# Substitutions in a nanobody against an actinomycete carrier domain

A lone phenylalanine is the only aromatic residue at this site on a carrier domain-containing protein from Actinomycetes. The rest is a largely helical surface of mostly aliphatic and acidic side chains.

Target sequence: MDEHSVPDVLETVRGSIVTVVPEIGPAEVTREASMADLGCNSIDRAEVIALTLERLGISVPVAEFQGLPDIGSLVDLLRKHL

Starting nanobody: QVQLQESGGGLVQPGGSLRLSCTASESVDKIFIEGWYRQISGKERELVARIEVEDGKTDYSDSVKGRFTITRDNTKNTVYLQMNSLKRGDTAVYYCNALIISDGYLKGIWGQGTQVTVSS

Modelled complex:
């Protein structure tokens, strides 16, 4: 039984999305989804990022957030900064 | 270092009003969004209201629409939450937060929280 753990970045992003926009069901948050298609406006997306960075305890250069097409790409970006 | 300081919490009767304020301790490179979240005891932190600093767009949770108003005084780097028609279900710790740029890094920062208690 493995006791080692790595932060589950996708789960953290999912929790952040549901916190910011509670109308979104957790099961809708997949790597292939985009926050825009889930109903997140630009304010929602920025708040999800802010909450997720806090929960992960990391800082990410602002330029790196440009051009992310989906939640999977966001998760992959955040993992690089752990 | 930038810190957020909340004030204005307290004890109020149902139907009453409170005004929360949140002031950044020092200048920041840029603030994109400021907002208020709350944590009702035993629940996860939830959005209350937020404002996009550059264009003034606001967003509110359904539970507070029509009762709460977020505003910002850009000259004082202060965001306010006017809370009217308070209900017992509004009892929570209210946190100010901001999404900022500091030294080229995107950061989310949070205040320490201020208690709001709605009770007769």
């Amino acid at each position: 039984m493995d006791e080692h753990s790595v932060p589950d970045v996708l789960e953290t992003v999912r929790g952040s999305i549901v916190t910011v926009v509670p109308e979104i069901g957790p099961a809708e948050v997949t790597r292939e989804a985009s926050m825009a298609d889930l109903g997140c406006n630009s304010i929602d997306r920025a708040e999800v990022i802010a909450l997720t960075l806090e929960r992960l305890g990391i800082s990410v250069p602002v330029a790196e957030f440009q051009g992310l097409p989906d939640i999977g790409s966001l998760v992959d970006l955040l993992r690089k900064h752990l | 270092q930038v810190q957020l300081q909340e004030s204005g919490g307290g004890l109020v009767q149902p139907g009453g009003s409170l005004r929360l304020s949140c002031t950044a301790s020092e200048s920041v490179d840029k603030i994109f969004i400021e907002g208020w979240y709350r944590q009702i005891s035993g629940k996860e932190r939830e959005l209350v209201a937020r404002i996009e600093v550059e264009d003034g767009k606001t967003d509110y949770s359904d539970s507070v629409k029509g009762r709460f108003t977020i505003t910002r005084d850009n000259t004082k780097n202060t965001v306010y939450l006017q809370m009217n028609s308070l209900k017992r279900g509004d009892t929570a710790v209210y946190y100010c937060n901001a999404l900022i740029i500091s030294d080229g890094y995107l950061k989310g920062i949070w205040g320490q929280g201020t208690q709001v208690t709605v009770s007769s």

All structures and outcomes here are computed rather than measured, with each substitution judged by how a model rates the predicted interface. Numbering runs sequentially along each chain, without an antibody scheme.

At the start, the binder's CDR3 lies along target residues Ser59 to Val62, while CDR1 and CDR2 meet target Ile43. Framework Tyr37 and Trp110 hydrogen-bond to target Glu47 and Glu54, respectively. Every substitution is in the binder, and each mutant is built from and compared with the reference, the best design so far.

## Phenylalanine in place of Ile101

Predicted binding is much weaker. Ile101 in CDR3 rests against target Val62, whereas the mutant cannot be placed reliably on the target. The ring is probably too bulky for this spot.

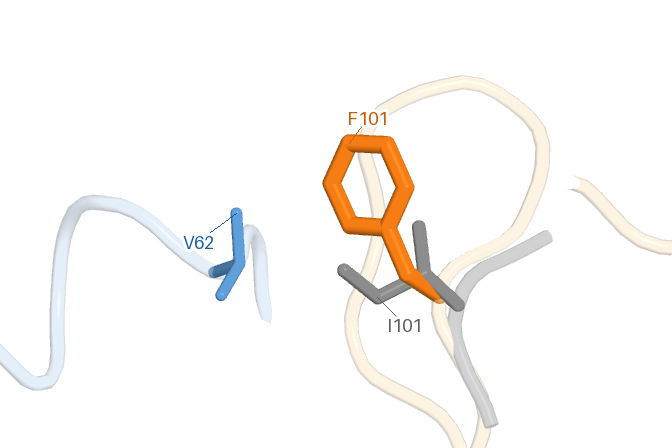
Phenylalanine in place of Ile101 near target Val62, with the old side chain gray, the new one orange and the target blue. Here and below, any dashes link polar atoms that lie close in one sampled model; the text follows the consensus of the predictions, so the two can differ.

## Glycine in place of Asn97, aspartate of Leu99, serine of Tyr105 and aspartate of Lys107

Computed binding drops sharply, and no dependable pose emerges. In the reference, Leu99 covers target Ala46 and Ala50, and Tyr105 lies along the target loop, while Asn97 and Lys107 make only glancing contact. Lost hydrophobic packing is a plausible cause, but this mutant isolates no single substitution.

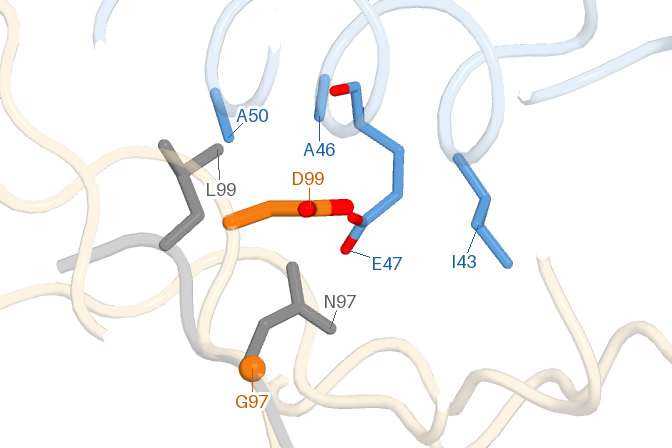
Aspartate in place of Leu99 and glycine in place of Asn97, laid onto the reference pose by target Ile43, Ala46, Glu47 and Ala50.

## Isoleucine in place of Leu99

Predicted binding is essentially unchanged, so the reference stays. Ile99 keeps the contact with target Ala50 but not Ala46, and binder Arg50 loses its packing against target Asp44. Position 99 seems to tolerate another aliphatic shape.

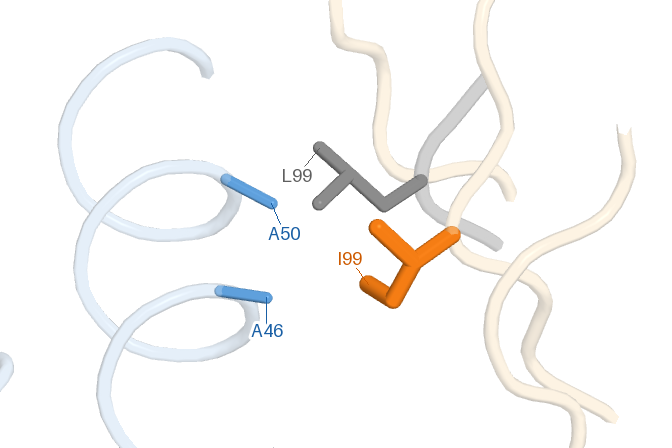
Isoleucine in place of Leu99, beside target Ala46 and Ala50.

## Aspartate in place of Leu106

This mutant is expected to be a far weaker binder. Leu106 nestles among target Leu53, Val62 and Phe65, with a backbone hydrogen bond to Val60. With aspartate the pose becomes uncertain, probably because burying a charge among these nonpolar groups is costly.

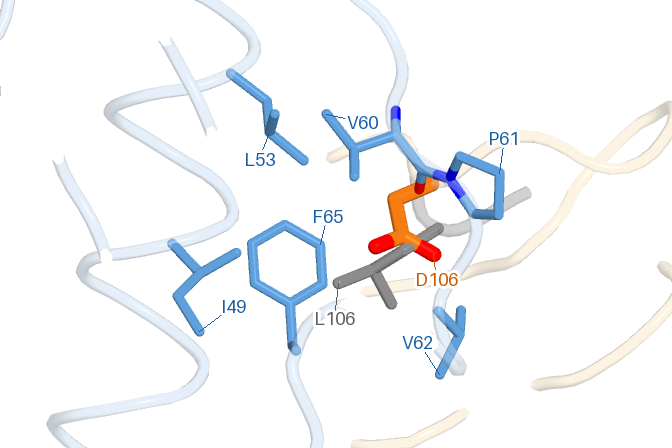
Aspartate in place of Leu106, with target Leu53, Val60, Val62 and Phe65.

## Glutamate in place of Tyr105

Computed binding goes down. The tyrosine spreads over target Ser59, Val60 and Pro61, while the mutant has no well-defined placement. A flexible, charged side chain likely makes a poor replacement for that flat surface.

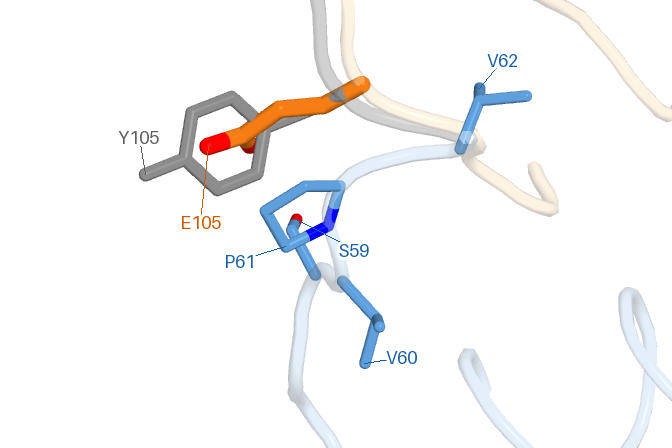
Glutamate in place of Tyr105, along target Ser59 to Val62.

## Valine in place of Ile101

Predicted binding is much stronger, and this mutant becomes the reference. Valine, one carbon smaller, still touches target Val62. Elsewhere, binder Tyr37 gains packing against target Glu47, and binder Lys107 against target Ser59. The smaller side chain may let the nanobody settle more closely.

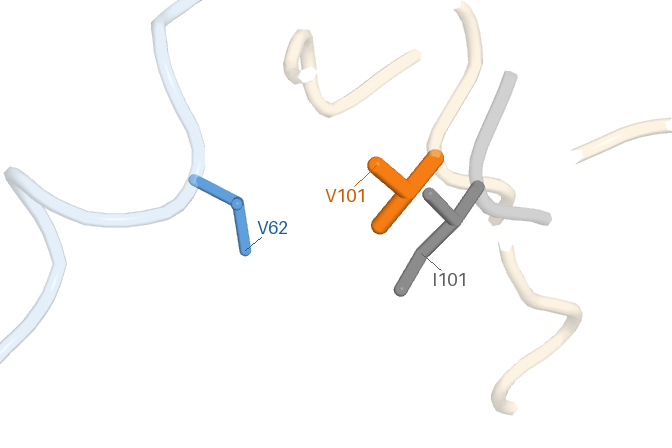
Valine in place of Ile101, next to target Val62.

## Phenylalanine in place of Ile33

The mutant is predicted to bind far more weakly. Ile33 in CDR1 touches target Ile43 and Ala46, whereas the ring meets Ala46 and Glu47. Binder Arg50 also stops packing against target Glu47. Leaving Ile43 may be the costly part of this rearrangement.

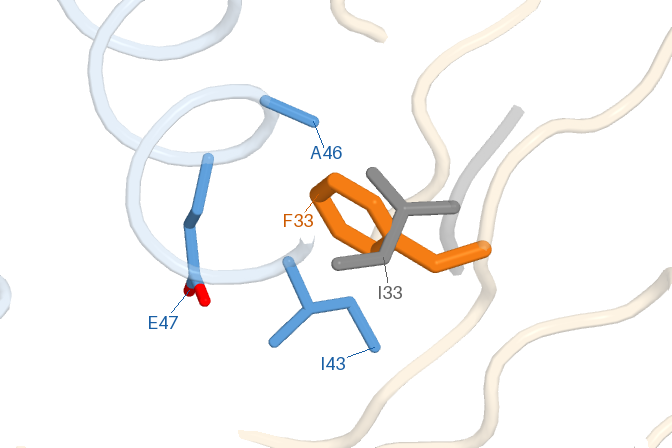
Phenylalanine in place of Ile33, with target Ile43, Ala46 and Glu47.

## Proline in place of Gly108

Predicted binding weakens. Gly108 only grazes target Ala50, Leu53 and Glu54, and proline presses against them. Binder Phe32 also reaches target Val62, but binder Lys107 and Trp110 lose their packing against target Ser59 and Leu51, respectively. Proline's rigid backbone may distort CDR3 enough to outweigh the new contacts.

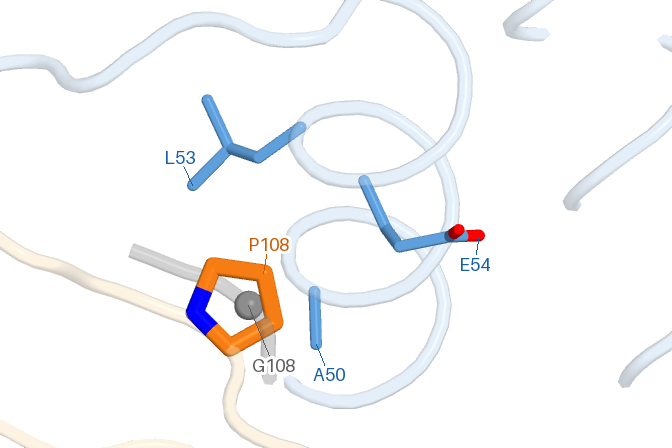
Proline in place of Gly108, facing target Ala50, Leu53 and Glu54.

## Tyrosine in place of Arg50

A weaker binder is expected. Tyrosine preserves this CDR2 position's packing against target Ile43 and Glu47, but the salt bridge to Asp44 becomes a hydrogen bond. Binder Tyr37 also shifts its packing from target Glu47 to Thr19. This acidic patch appears to prefer a positively charged partner.

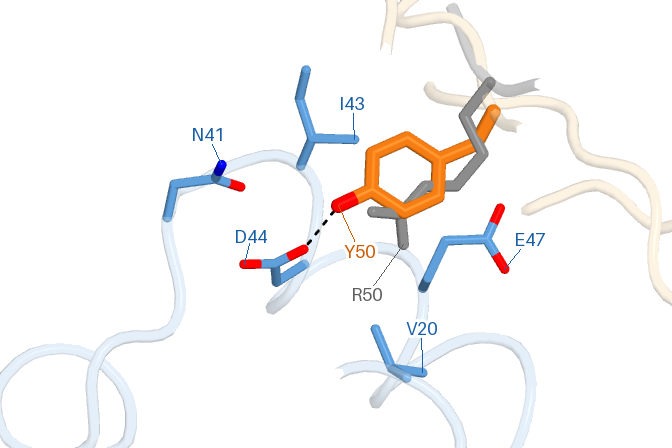
Tyrosine in place of Arg50, near target Ile43, Asp44 and Glu47.

## Phenylalanine in place of Leu106

Computed binding falls steeply. Leucine's fit against target Leu53, Val62 and Phe65 gives way to an unresolved pose. Taken with the aspartate mutant, this suggests that the pocket selects for shape as well as hydrophobicity.

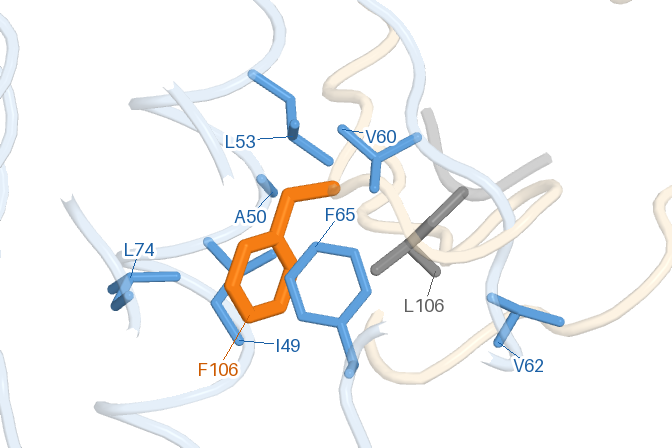
Phenylalanine in place of Leu106, laid onto the reference pose among target Ile49, Leu53, Val62 and Phe65.

## Aspartate in place of Leu99

On its own, this substitution makes predicted binding much weaker. Leucine covers target Ala46 and Ala50, and the mutant finds no reliable pose. Since isoleucine is tolerated, the likely problem is a negative charge on a nonpolar patch beside target Glu47.

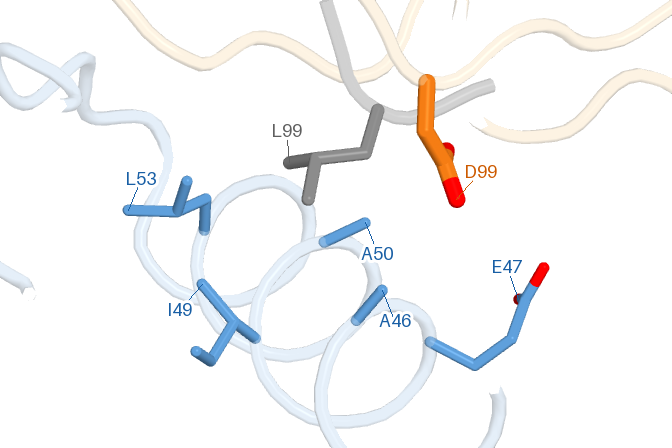
Aspartate in place of Leu99, with target Ala46, Glu47, Ile49 and Ala50.

## Glutamate in place of Gly104

The mutant is expected to bind much more weakly. The backbone hydrogen bond to target Val62 survives, so the contacts do not explain the drop. The loop may need a conformation that glycine adopts more easily.

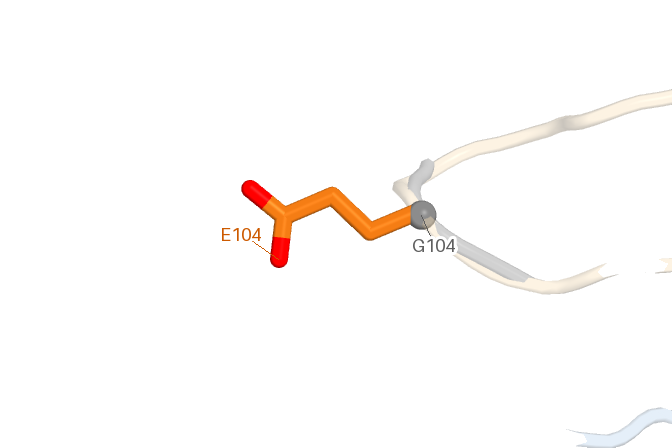
Glutamate in place of Gly104, with no target residue near enough to draw.

## Leucine in place of Ile33

Computed binding goes down by a wide margin. Like phenylalanine earlier, leucine keeps target Ala46 but trades Ile43 for Glu47. Leucine and isoleucine are the same size, which points to shape and the lost Ile43 contact more than to bulk.

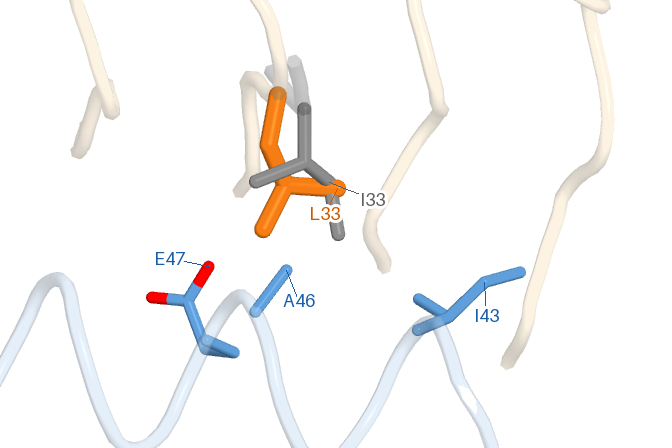
Leucine in place of Ile33, beside target Ile43, Ala46 and Glu47.

## Asparagine in place of Asp59

Predicted binding is weaker. Binder Asp59 sits near the like charge of target Asp44, which asparagine merely brushes. Removing that repulsion would ordinarily help, so the contacts leave this result unexplained.

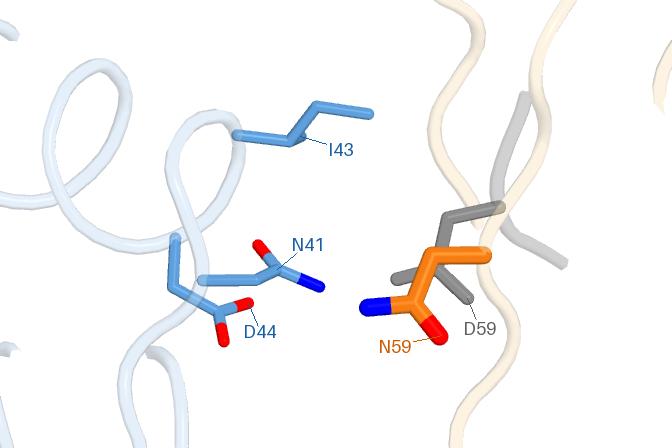
Asparagine in place of Asp59, near target Asn41, Ile43 and Asp44.

## Phenylalanine in place of Ile33, serine of Asp55, arginine of Lys57 and methionine of Lys107

Computed binding goes up, and all four substitutions enter the reference. This time Phe33 keeps target Ile43 and Ala46 while adding Glu47 and Ala50. Position 55 still has no lasting contact, Arg57 skims target Asn41 to Ile43, and Met107 retains the packing against target Ser59. Binder Asp59 is no longer close to target Asp44, though binder Arg50 loses its packing against target Glu47.

Phenylalanine alone is strongly unfavorable, so its companions apparently accommodate or offset it. Which of them matters is unresolved.

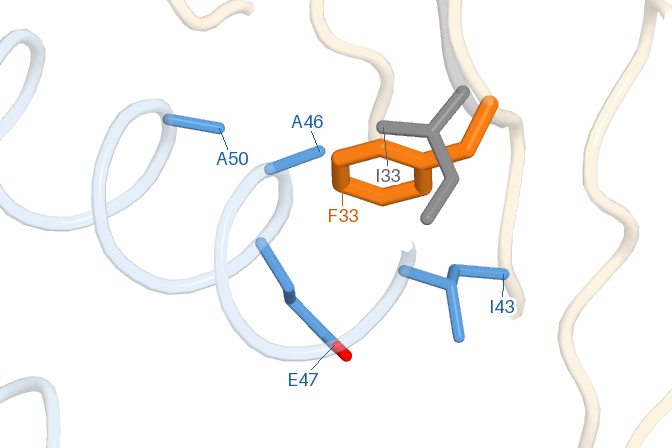
Phenylalanine in place of Ile33, with target Ile43, Ala46, Glu47 and Ala50.

## Methionine in place of Val101

Much weaker binding is predicted. Methionine still meets target Val62, and binder Arg57 gains packing against target Ile43, so the contacts show no obvious penalty. Alongside the isoleucine and phenylalanine results, the drop suggests limited room at position 101.

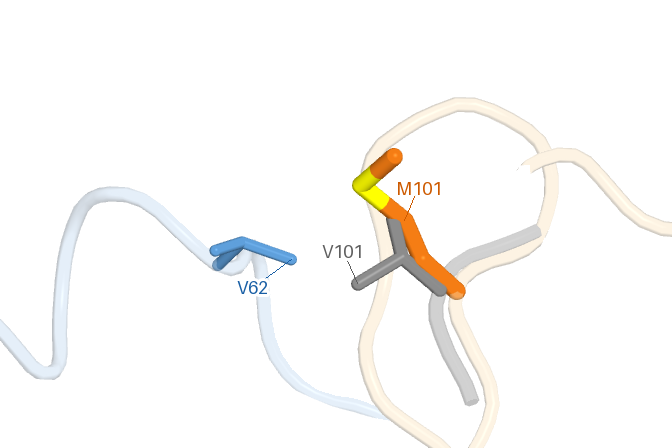
Methionine in place of Val101, next to target Val62.

## Tyrosine in place of Phe32

This mutant is predicted to bind far more tightly and becomes the reference. Phe32 in CDR1 has no consistent target contact, and tyrosine only just reaches target Val62. Binder Trp110 gains a hydrogen bond to target Glu54, also seen at the start, while binder Phe33 loses target Ala50. So light a touch hardly explains the gain, and the hydroxyl may act indirectly by steadying the binder's loops.

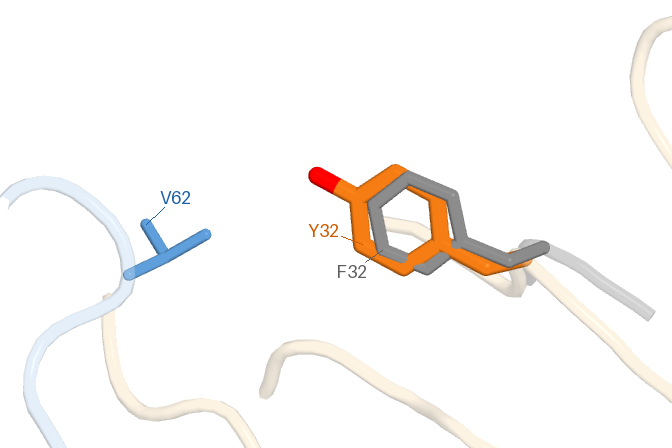
Tyrosine in place of Phe32, near target Val62.

## Lysine in place of Arg50, serine of Asn97, isoleucine of Leu99 and tyrosine of Gly108

Computed binding goes down sharply, and the pose shifts. Lys50 keeps the salt bridge to target Glu47 but loses Asp44 and Ile43. Ser97 makes no stable contact, Ile99 trades target Ala46 and Ile49 for Glu47, and Tyr108 lies against target Ala50, Leu51 and Glu54.

Binder Tyr32 and Leu106 gain packing, but binder Tyr37 and Glu52 lose their hydrogen bonds to target Glu47 and Ser42. The disrupted polar network may explain the drop, though no single substitution can be blamed.

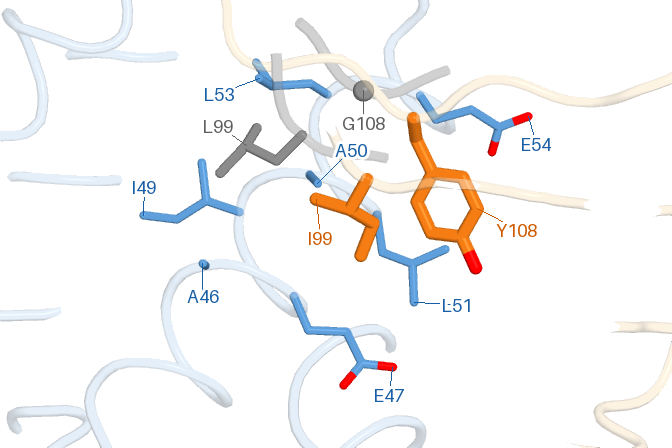
Isoleucine in place of Leu99 and tyrosine in place of Gly108, along the target helix from Ala46 to Glu54.

## The final design

The best design overall is the mutant that introduces Tyr32. It also carries Phe33, Ser55, Arg57, Val101 and Met107, and its predicted binding is much stronger than that of the starting nanobody.

Final sequence: QVQLQESGGGLVQPGGSLRLSCTASESVDKIYFEGWYRQISGKERELVARIEVESGRTDYSDSVKGRFTITRDNTKNTVYLQMNSLKRGDTAVYYCNALIVSDGYLMGIWGQGTQVTVSS

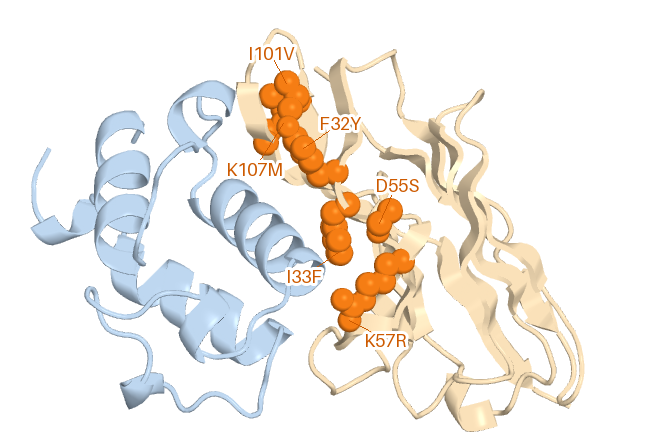
The final complex, with the target pale blue, the binder pale orange and side chains that differ from the start as orange spheres.

## What this target wants from a binder

The predictions favor a CDR3 whose backbone pairs with target Val60 and Val62. Within it, they prefer glycine at 104, tyrosine at 105 over the target loop, and leucine at 106 against target Leu53, Val62 and Phe65. Position 101 does best with a small valine, and position 99 with an aliphatic side chain facing target Ala50.

At the acidic end of the target helix, they favor binder Arg50 bridging to target Asp44 and Glu47, and a hydrophobic residue at 33 that stays on target Ile43. Phenylalanine does so only with its accompanying substitutions. Binder Tyr37, Glu52 and Trp110 supply hydrogen bonds in the modelled complex, though none is varied here. Tyrosine is preferred to phenylalanine at 32 despite little direct contact.

The predictions disfavor acidic residues at binder positions 99, 104, 105 and 106, larger side chains at 101 and 106, proline at 108 and asparagine at 59. Added packing is no guarantee of stronger computed binding, especially when existing contacts are lost in exchange.